Side-chain replacements in a nanobody against a phage helix-turn-helix domain

An arginine at the end of a helix lay at the heart of the site on this target, a helix-turn-helix DNA-binding domain protein from Caudoviricetes. All structures and outcomes described here were computed predictions, and none was measured.

Target sequence: MNATELLDQLREKVEALEEENEALRNQLAIGRRELGFDKVGSSRPNRPKLTRREVSDIRDAYHRGMSQADLARSYDVNPATISRTVRSVYHS

Starting nanobody: QVKLQQSGGGLVQPGGSLRLSCAASESILSIYVTGWYRQAPGNQRELVATILSSGRTLYADSVKGRFTISRDNAKNTVYLQMNNLEPGDTAVYYCNLGRGAGSSDSPDYWGQGTQVTVSS

The two are predicted to dock like this:
Amino acid sequence: MNATELLDQLREKVEALEEENEALRNQLAIGRRELGFDKVGSSRPNRPKLTRREVSDIRDAYHRGMSQADLARSYDVNPATISRTVRSVYHS
Amino acid sequence: QVKLQQSGGGLVQPGGSLRLSCAASESILSIYVTGWYRQAPGNQRELVATILSSGRTLYADSVKGRFTISRDNAKNTVYLQMNNLEPGDTAVYYCNLGRGAGSSDSPDYWGQGTQVTVSS
Repeated sequence: MNATELLDQLREKVEALEEENEALRNQLAIGRRELGFDKVGSSRPNRPKLTRREVSDIRDAYHRGMSQADLARSYDVNPATISRTVRSVYHS
Repeated sequence: QVKLQQSGGGLVQPGGSLRLSCAASESILSIYVTGWYRQAPGNQRELVATILSSGRTLYADSVKGRFTISRDNAKNTVYLQMNNLEPGDTAVYYCNLGRGAGSSDSPDYWGQGTQVTVSS
């Protein structure tokens, strides 16, 4: 298999994964709305904000190799919270 | 200036136990993130257990319930108790002290590594 054929196969796989990812995100958004995750004060409580110490601990653990899934489970927060915590968008 | 001296390791049968030790030459464990990594041949190094400076412990799913990380600040020593070992735990194990993401104030420190082999 030459490099051009390999790149075409990779492009097709990436496109398929992106489509699946978008479909899964839509399903998650629908489920979150029906469960009230997008509303403050719904019947399902949101996790309180992480403390400054917890944010530091999570960043340390992630950069040292702990997975975001393990961190979300360990701190009982949505995976999106871990993702935002480990990005530079949260300055600190 | 900080040196990490590892001890323990070796050959053990499946289901067996080992205890790894990592002694620091200075009293710094309370301000560093400490952890144990492992690297099997042909694989990337992976974090298996860590103690954050707060004292909180975290584990990779592959070792949760079987491995226990601990430290003795008075002896400046970090331990990894490994129980119910499996052939998939075979690797060179490294201890590490680090300050975490974005910290350039102190270098990371690594132990010399110790071989753990789980084989019948």

Residues were numbered sequentially along each chain, without an antibody numbering scheme. That arginine, the target's Arg64, received hydrogen bonds from the binder's Tyr37 and Asn96 and lay against its Val33 and Leu47. The binder's CDR2 loop reached target residues including Asp57, Met66 and Tyr75. Each candidate carried one replacement in the binder and was compared with the parent, the best design up to that point.

With threonine in place of Leu97, in CDR3, the binder was predicted to bind about as well as before. Both residues only grazed the target's Arg64, so this position probably contributed little directly. The binder's Leu52 lost contact with the target's Ala61 at no evident cost, and the parent was kept.

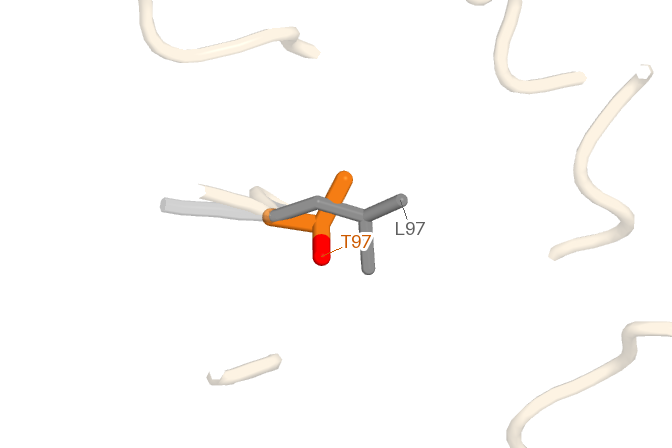
Threonine in place of Leu97, with no target residue near enough to draw; close-ups show the old side chain in gray, the new one in orange and target residues in blue. Here and below, any dashes link polar atoms that lie close in one sampled model; the discussion ignores those that don't recur across predictions.

Evaluating phenylalanine in place of Leu52, in CDR2, suggested poorer binding. Leucine had rested against the target's Asp57 and Ala61, whereas the candidate could not be placed with confidence. A rigid ring may have been too bulky against this helix. Leucine stayed.

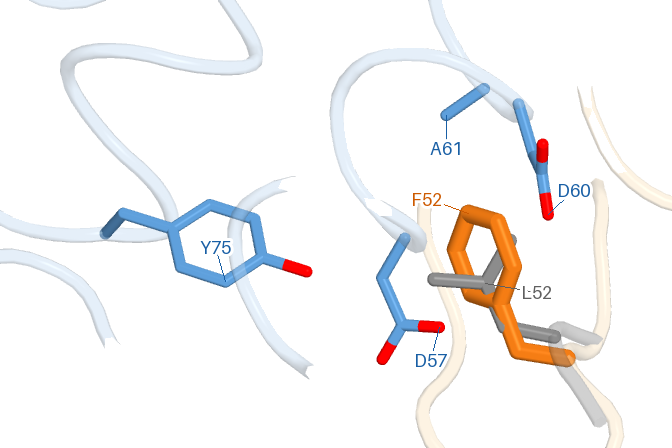
Phenylalanine in place of Leu52, laid onto the parent's pose beside target Asp57, Asp60, Ala61 and Tyr75.

Isoleucine in place of Val33, in CDR1, was a large predicted improvement on the parent. Like valine, it lay against the target's Asp60 and Arg64. The binder's Arg99 gained a backbone hydrogen bond with Arg64, while its Leu47 lost contact with that arginine. The extra carbon plausibly gave a closer fit against the nonpolar stems of the charged target residues. This candidate became the parent.

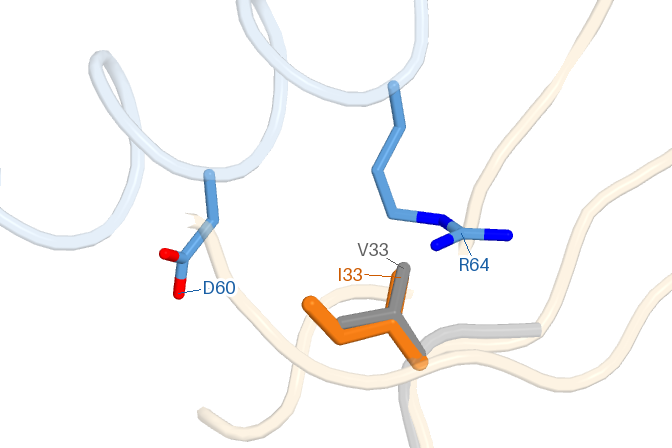
Isoleucine in place of Val33, with target Asp60 and Arg64.

Phenylalanine in place of Gly100, in CDR3, was expected to bind far more loosely than the parent. Glycine had brushed the target's Asp60 and His63; phenylalanine brushed only Asp60. The loop may have needed glycine's small size or backbone freedom, and the replacement was dropped.

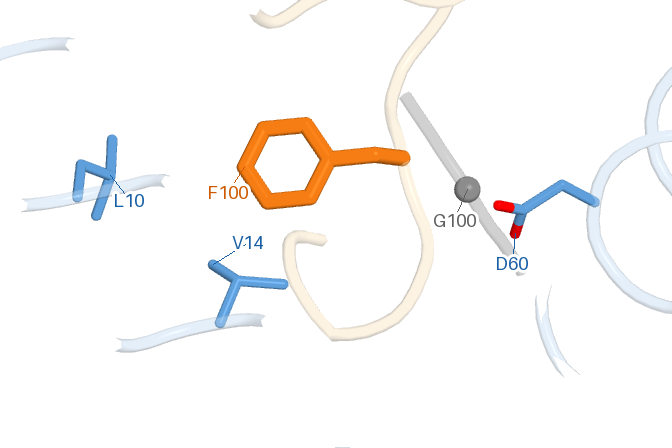
Phenylalanine in place of Gly100, with target Leu10, Val14 and Asp60.

As for lysine in place of Tyr59, in CDR2, the binder ended up with weaker predicted binding. Tyrosine had made glancing contact with the target's Met66, Asp70 and Ser74. Lysine lost the contact with Asp70 despite its complementary charge. Such light contacts explained little, and tyrosine was retained.

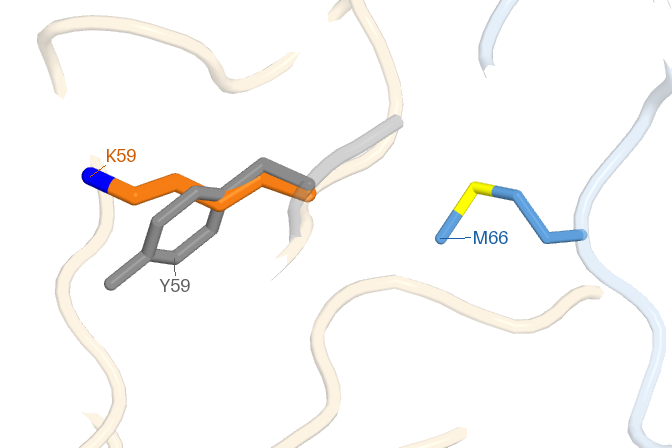
Lysine in place of Tyr59, with target Met66.

Modelling aspartate in place of Ser54, in CDR2, pointed to much poorer binding. Serine had rested against the target's Arg53 and hydrogen-bonded to its Asp57, but the candidate had no reliable pose. Aspartate's side chain normally cannot donate a hydrogen bond, and it may also have repelled Asp57. Serine stayed.

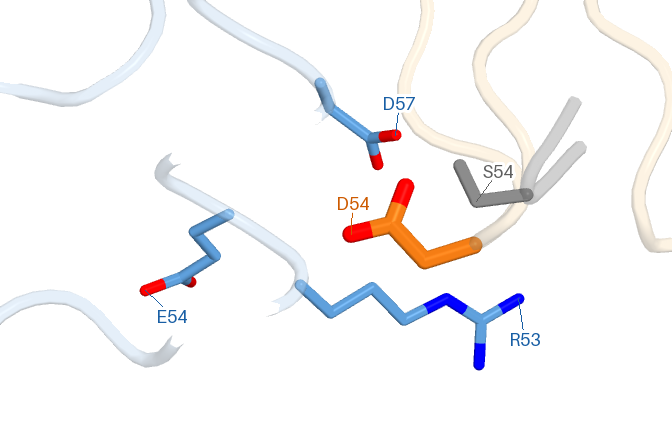
Aspartate in place of Ser54, with target Arg53, Glu54 and Asp57.

Leucine in place of Tyr59 was a predicted regression from the parent. Like lysine, it skimmed the target's Met66 and Ser74 but missed Asp70. Since charged and nonpolar substitutes both fell short, tyrosine's ring or hydroxyl may have mattered in itself. The parent stood.

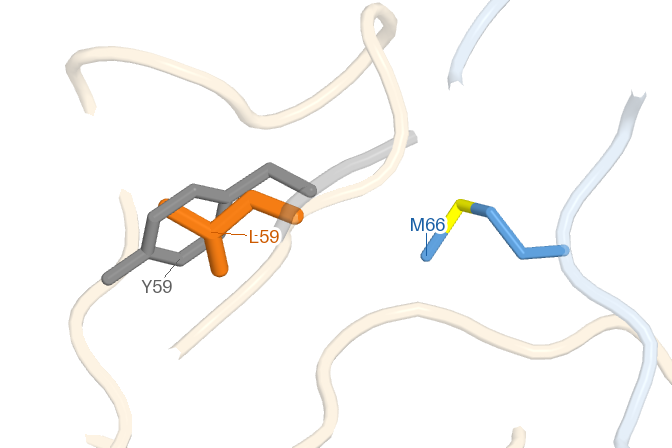
Leucine in place of Tyr59, with target Met66.

Asparagine in place of Ser30, in CDR1, was probably indistinguishable from the parent in modelled binding. Neither small polar residue made lasting contact with the target, which would account for the tolerance. The replacement was not carried forward.

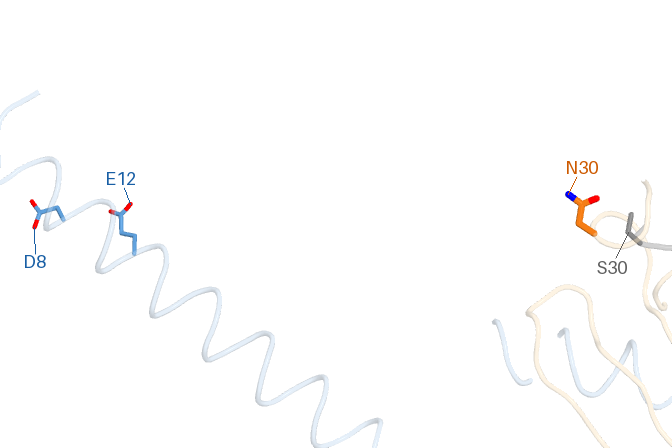
Asparagine in place of Ser30, with target Asp8 and Glu12.

With tyrosine in place of Gly100, the binder was predicted to bind far worse. Tyrosine, like phenylalanine, kept only a faint contact with the target's Asp60 and lost the one with His63. The pose shifted, and the binder's Tyr37 and Leu47 settled against the target's Arg64 without making up the loss. The loop apparently could not accommodate either ring, so glycine remained.

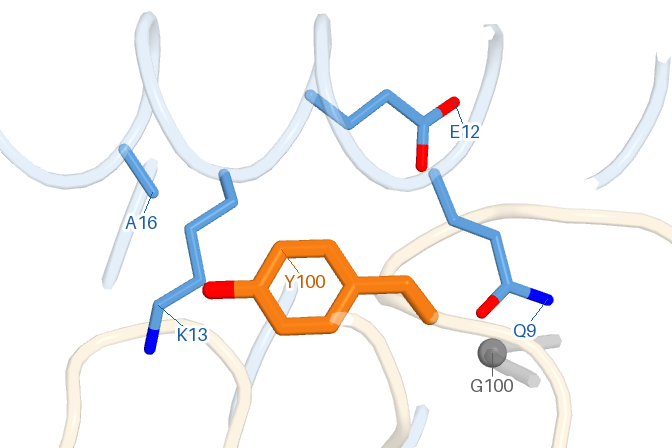
Tyrosine in place of Gly100, with target Gln9, Glu12, Lys13 and Ala16.

Evaluating lysine in place of Ala101, in CDR3, suggested essentially unchanged binding. Both residues lay against the target's His63 and formed a backbone hydrogen bond with its Asp60, while the binder's Leu47 regained contact with target Arg64. A bond made through the backbone can survive a change of side chain, which probably explained the tolerance. Alanine was kept.

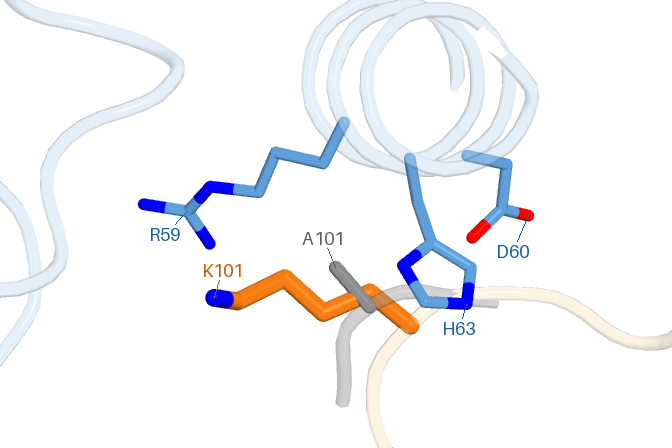
Lysine in place of Ala101, with target Arg59, Asp60 and His63.

Arginine in place of Asp108, in CDR3, was a large predicted regression. In the parent, aspartate had formed a salt bridge with the target's Arg64. Arginine instead brought a positive charge close to it and hydrogen-bonded to the target's His63. The pose moved, and the binder's Arg99 lost its backbone bond with Arg64. Turning attraction into repulsion probably outweighed the new contacts, including those of the binder's Leu47 and Ala101. Aspartate stayed.

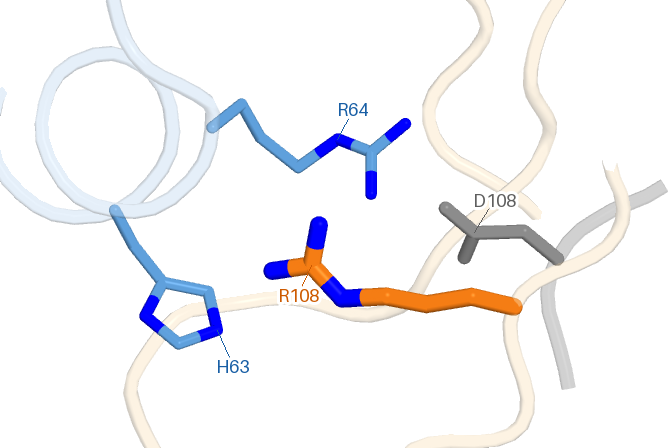
Arginine in place of Asp108, with target His63 and Arg64.

Proline in place of Arg56, in CDR2, was expected to bind much more loosely. Arginine had lain against the target's Tyr75 and hydrogen-bonded to the backbone of its Ser74; with proline, no dependable pose emerged. Proline lacks arginine's reach and hydrogen-bond donors, and it may also have distorted the loop. It was discarded.

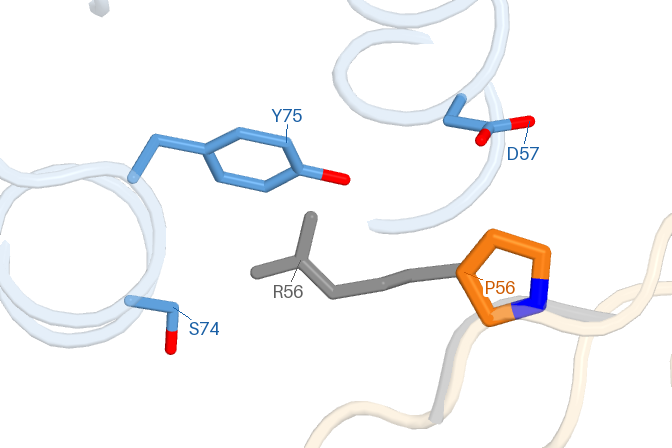
Proline in place of Arg56, laid onto the parent's pose beside target Asp57, Ser74 and Tyr75.

As for isoleucine in place of Ser54, the binder ended up with far weaker predicted binding. Again the position of the binder was uncertain. Isoleucine and aspartate differ in charge, but both are larger than serine and lack its hydroxyl, suggesting that the target's Asp57 was best met by a small hydrogen-bond donor. The parent was unchanged.

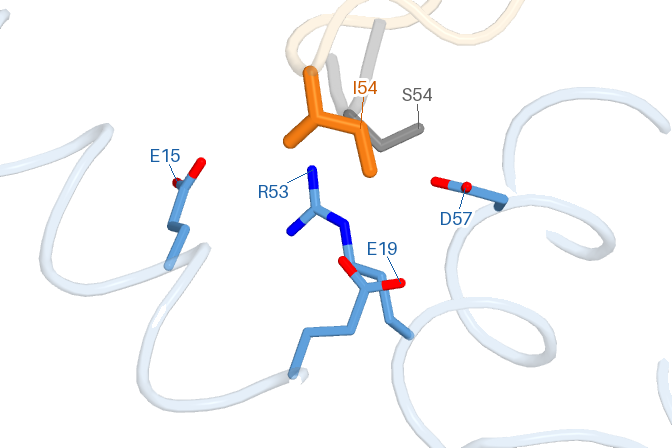
Isoleucine in place of Ser54, laid onto the parent's pose beside target Glu15, Glu19, Arg53 and Asp57.

Modelling alanine in place of Pro107, in CDR3, pointed to better binding. Neither residue held a steady contact with the target, so the effect appeared indirect. The binder's Leu47, Leu52 and Ala101 gained contacts with the target's Arg64, Asp60 and Arg59, respectively, although the binder's Arg56 lost its bond to target Ser74. Removing proline's backbone constraint may have let the loop settle more favorably. This candidate became the parent.

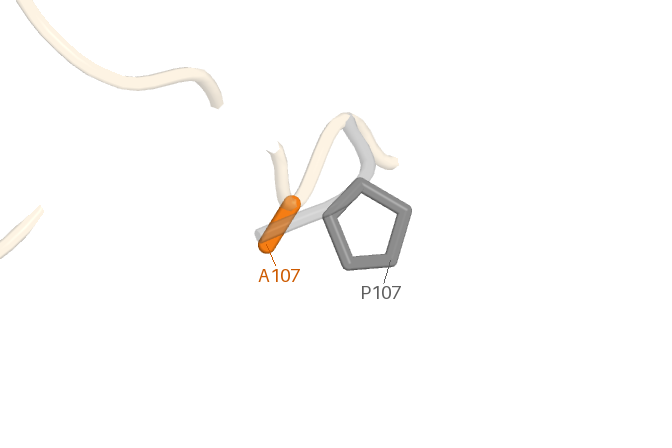
Alanine in place of Pro107, with no target residue near enough to draw.

Leucine in place of Ile33 was a large predicted step back from the parent. It still lay against the target's Asp60 and Arg64, but the binder's Leu52 lost contact with Asp60, and both the backbone bond from its Arg99 and the salt bridge from its Asp108 to Arg64 disappeared. Leucine and isoleucine are isomers, so the position of the branch seemed to matter. Isoleucine stayed.

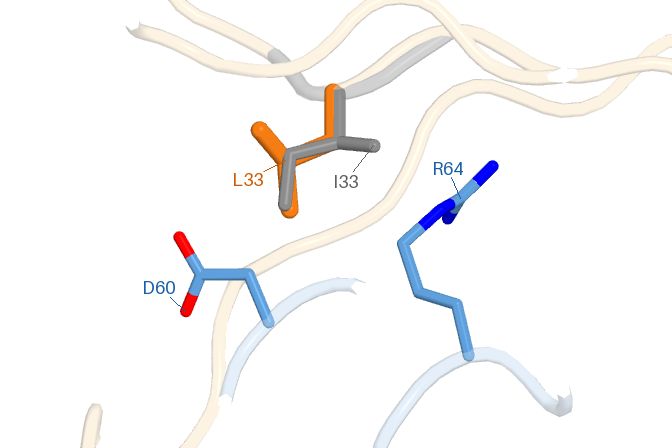
Leucine in place of Ile33, with target Asp60 and Arg64.

Lysine in place of Thr50, in CDR2, was expected to be far looser than the parent. Threonine had only skimmed the target's Met66, yet the candidate yielded no trustworthy pose. A long, charged side chain may have found neither room nor a partner there. Threonine was retained.

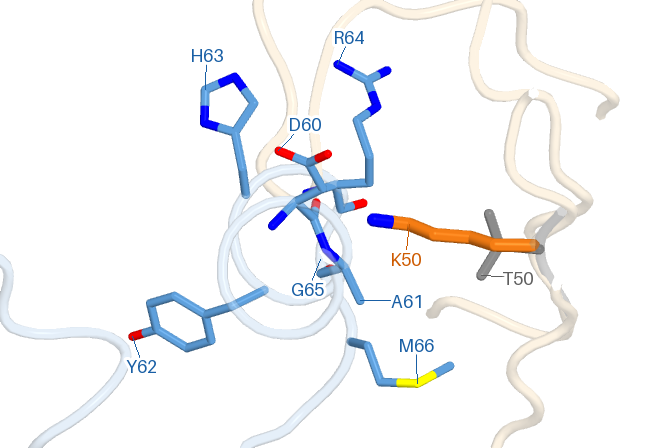
Lysine in place of Thr50, laid onto the parent's pose beside target Asp60 through Met66.

With valine in place of Ile28, in CDR1, predicted binding ended up much as before. Neither residue engaged the target consistently, so shortening the side chain probably left the interface undisturbed. The parent was kept.

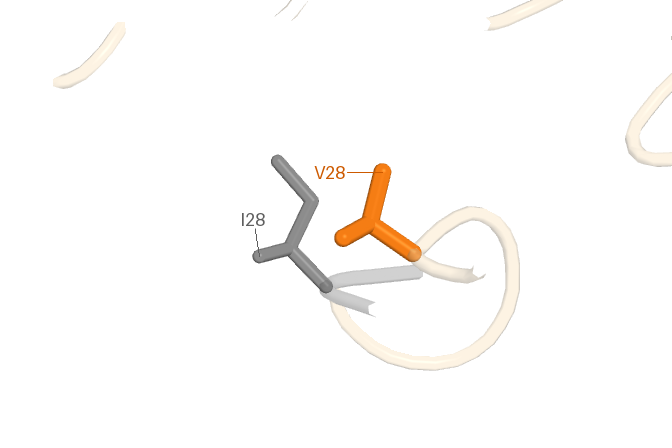
Valine in place of Ile28, with no target residue near enough to draw.

Evaluating valine in place of Ile33, a return to the starting residue, suggested much poorer binding. Valine kept contact with the target's Arg64 but lost Asp60, and the pose shifted. The binder's Arg56 recovered its bond to target Ser74, but its Leu52 left Asp60 and its Arg99 lost the backbone bond with Arg64. Together with the leucine result, this implied that both the length and the branching of isoleucine mattered, and it was retained.

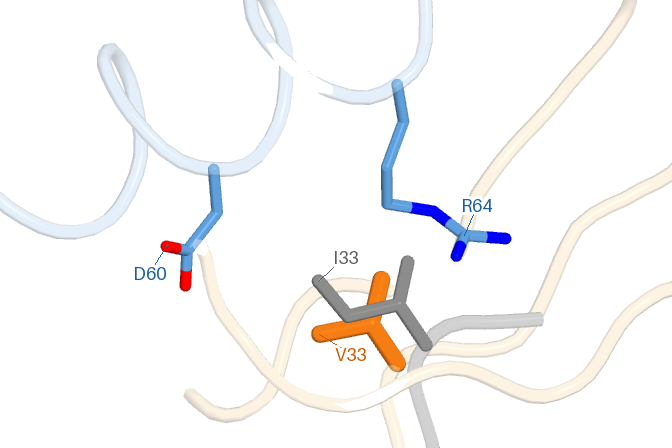
Valine in place of Ile33, with target Asp60 and Arg64.

The best design overall carried isoleucine in place of Val33 and alanine in place of Pro107. It was predicted to bind far better than the starting nanobody, although its modelled interface was only moderately confident.

Final nanobody: QVKLQQSGGGLVQPGGSLRLSCAASESILSIYITGWYRQAPGNQRELVATILSSGRTLYADSVKGRFTISRDNAKNTVYLQMNNLEPGDTAVYYCNLGRGAGSSDSADYWGQGTQVTVSS

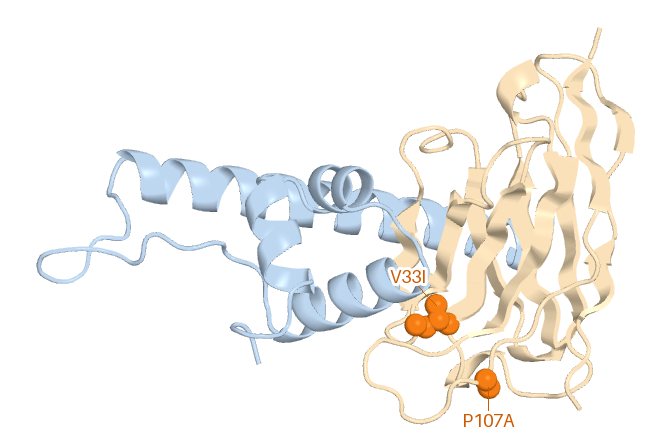
The whole final complex, with the target in pale blue, the binder in pale orange and the side chains that differ from the start as orange spheres.

The predictions favored a binder that surrounded the target's Arg64, with isoleucine at position 33 fitted against it and Asp60, and an acidic residue at 108 to pair with its charge. The binder's Tyr37, Asn96 and Arg99 added hydrogen bonds to that arginine, though they were never varied. In CDR2, the preferred residues were leucine at 52 against the target helix, a small hydroxyl at 54 for target Asp57, arginine at 56 against target Tyr75, and tyrosine at 59. Binder positions 28, 30, 97 and 101 tolerated the replacements tried, and alanine was favored over proline at 107. The predictions argued against aromatic rings at 52 and 100, lysine at 50, aspartate or isoleucine at 54, proline at 56, valine or leucine at 33, and a positive charge at 108 facing the target's arginine.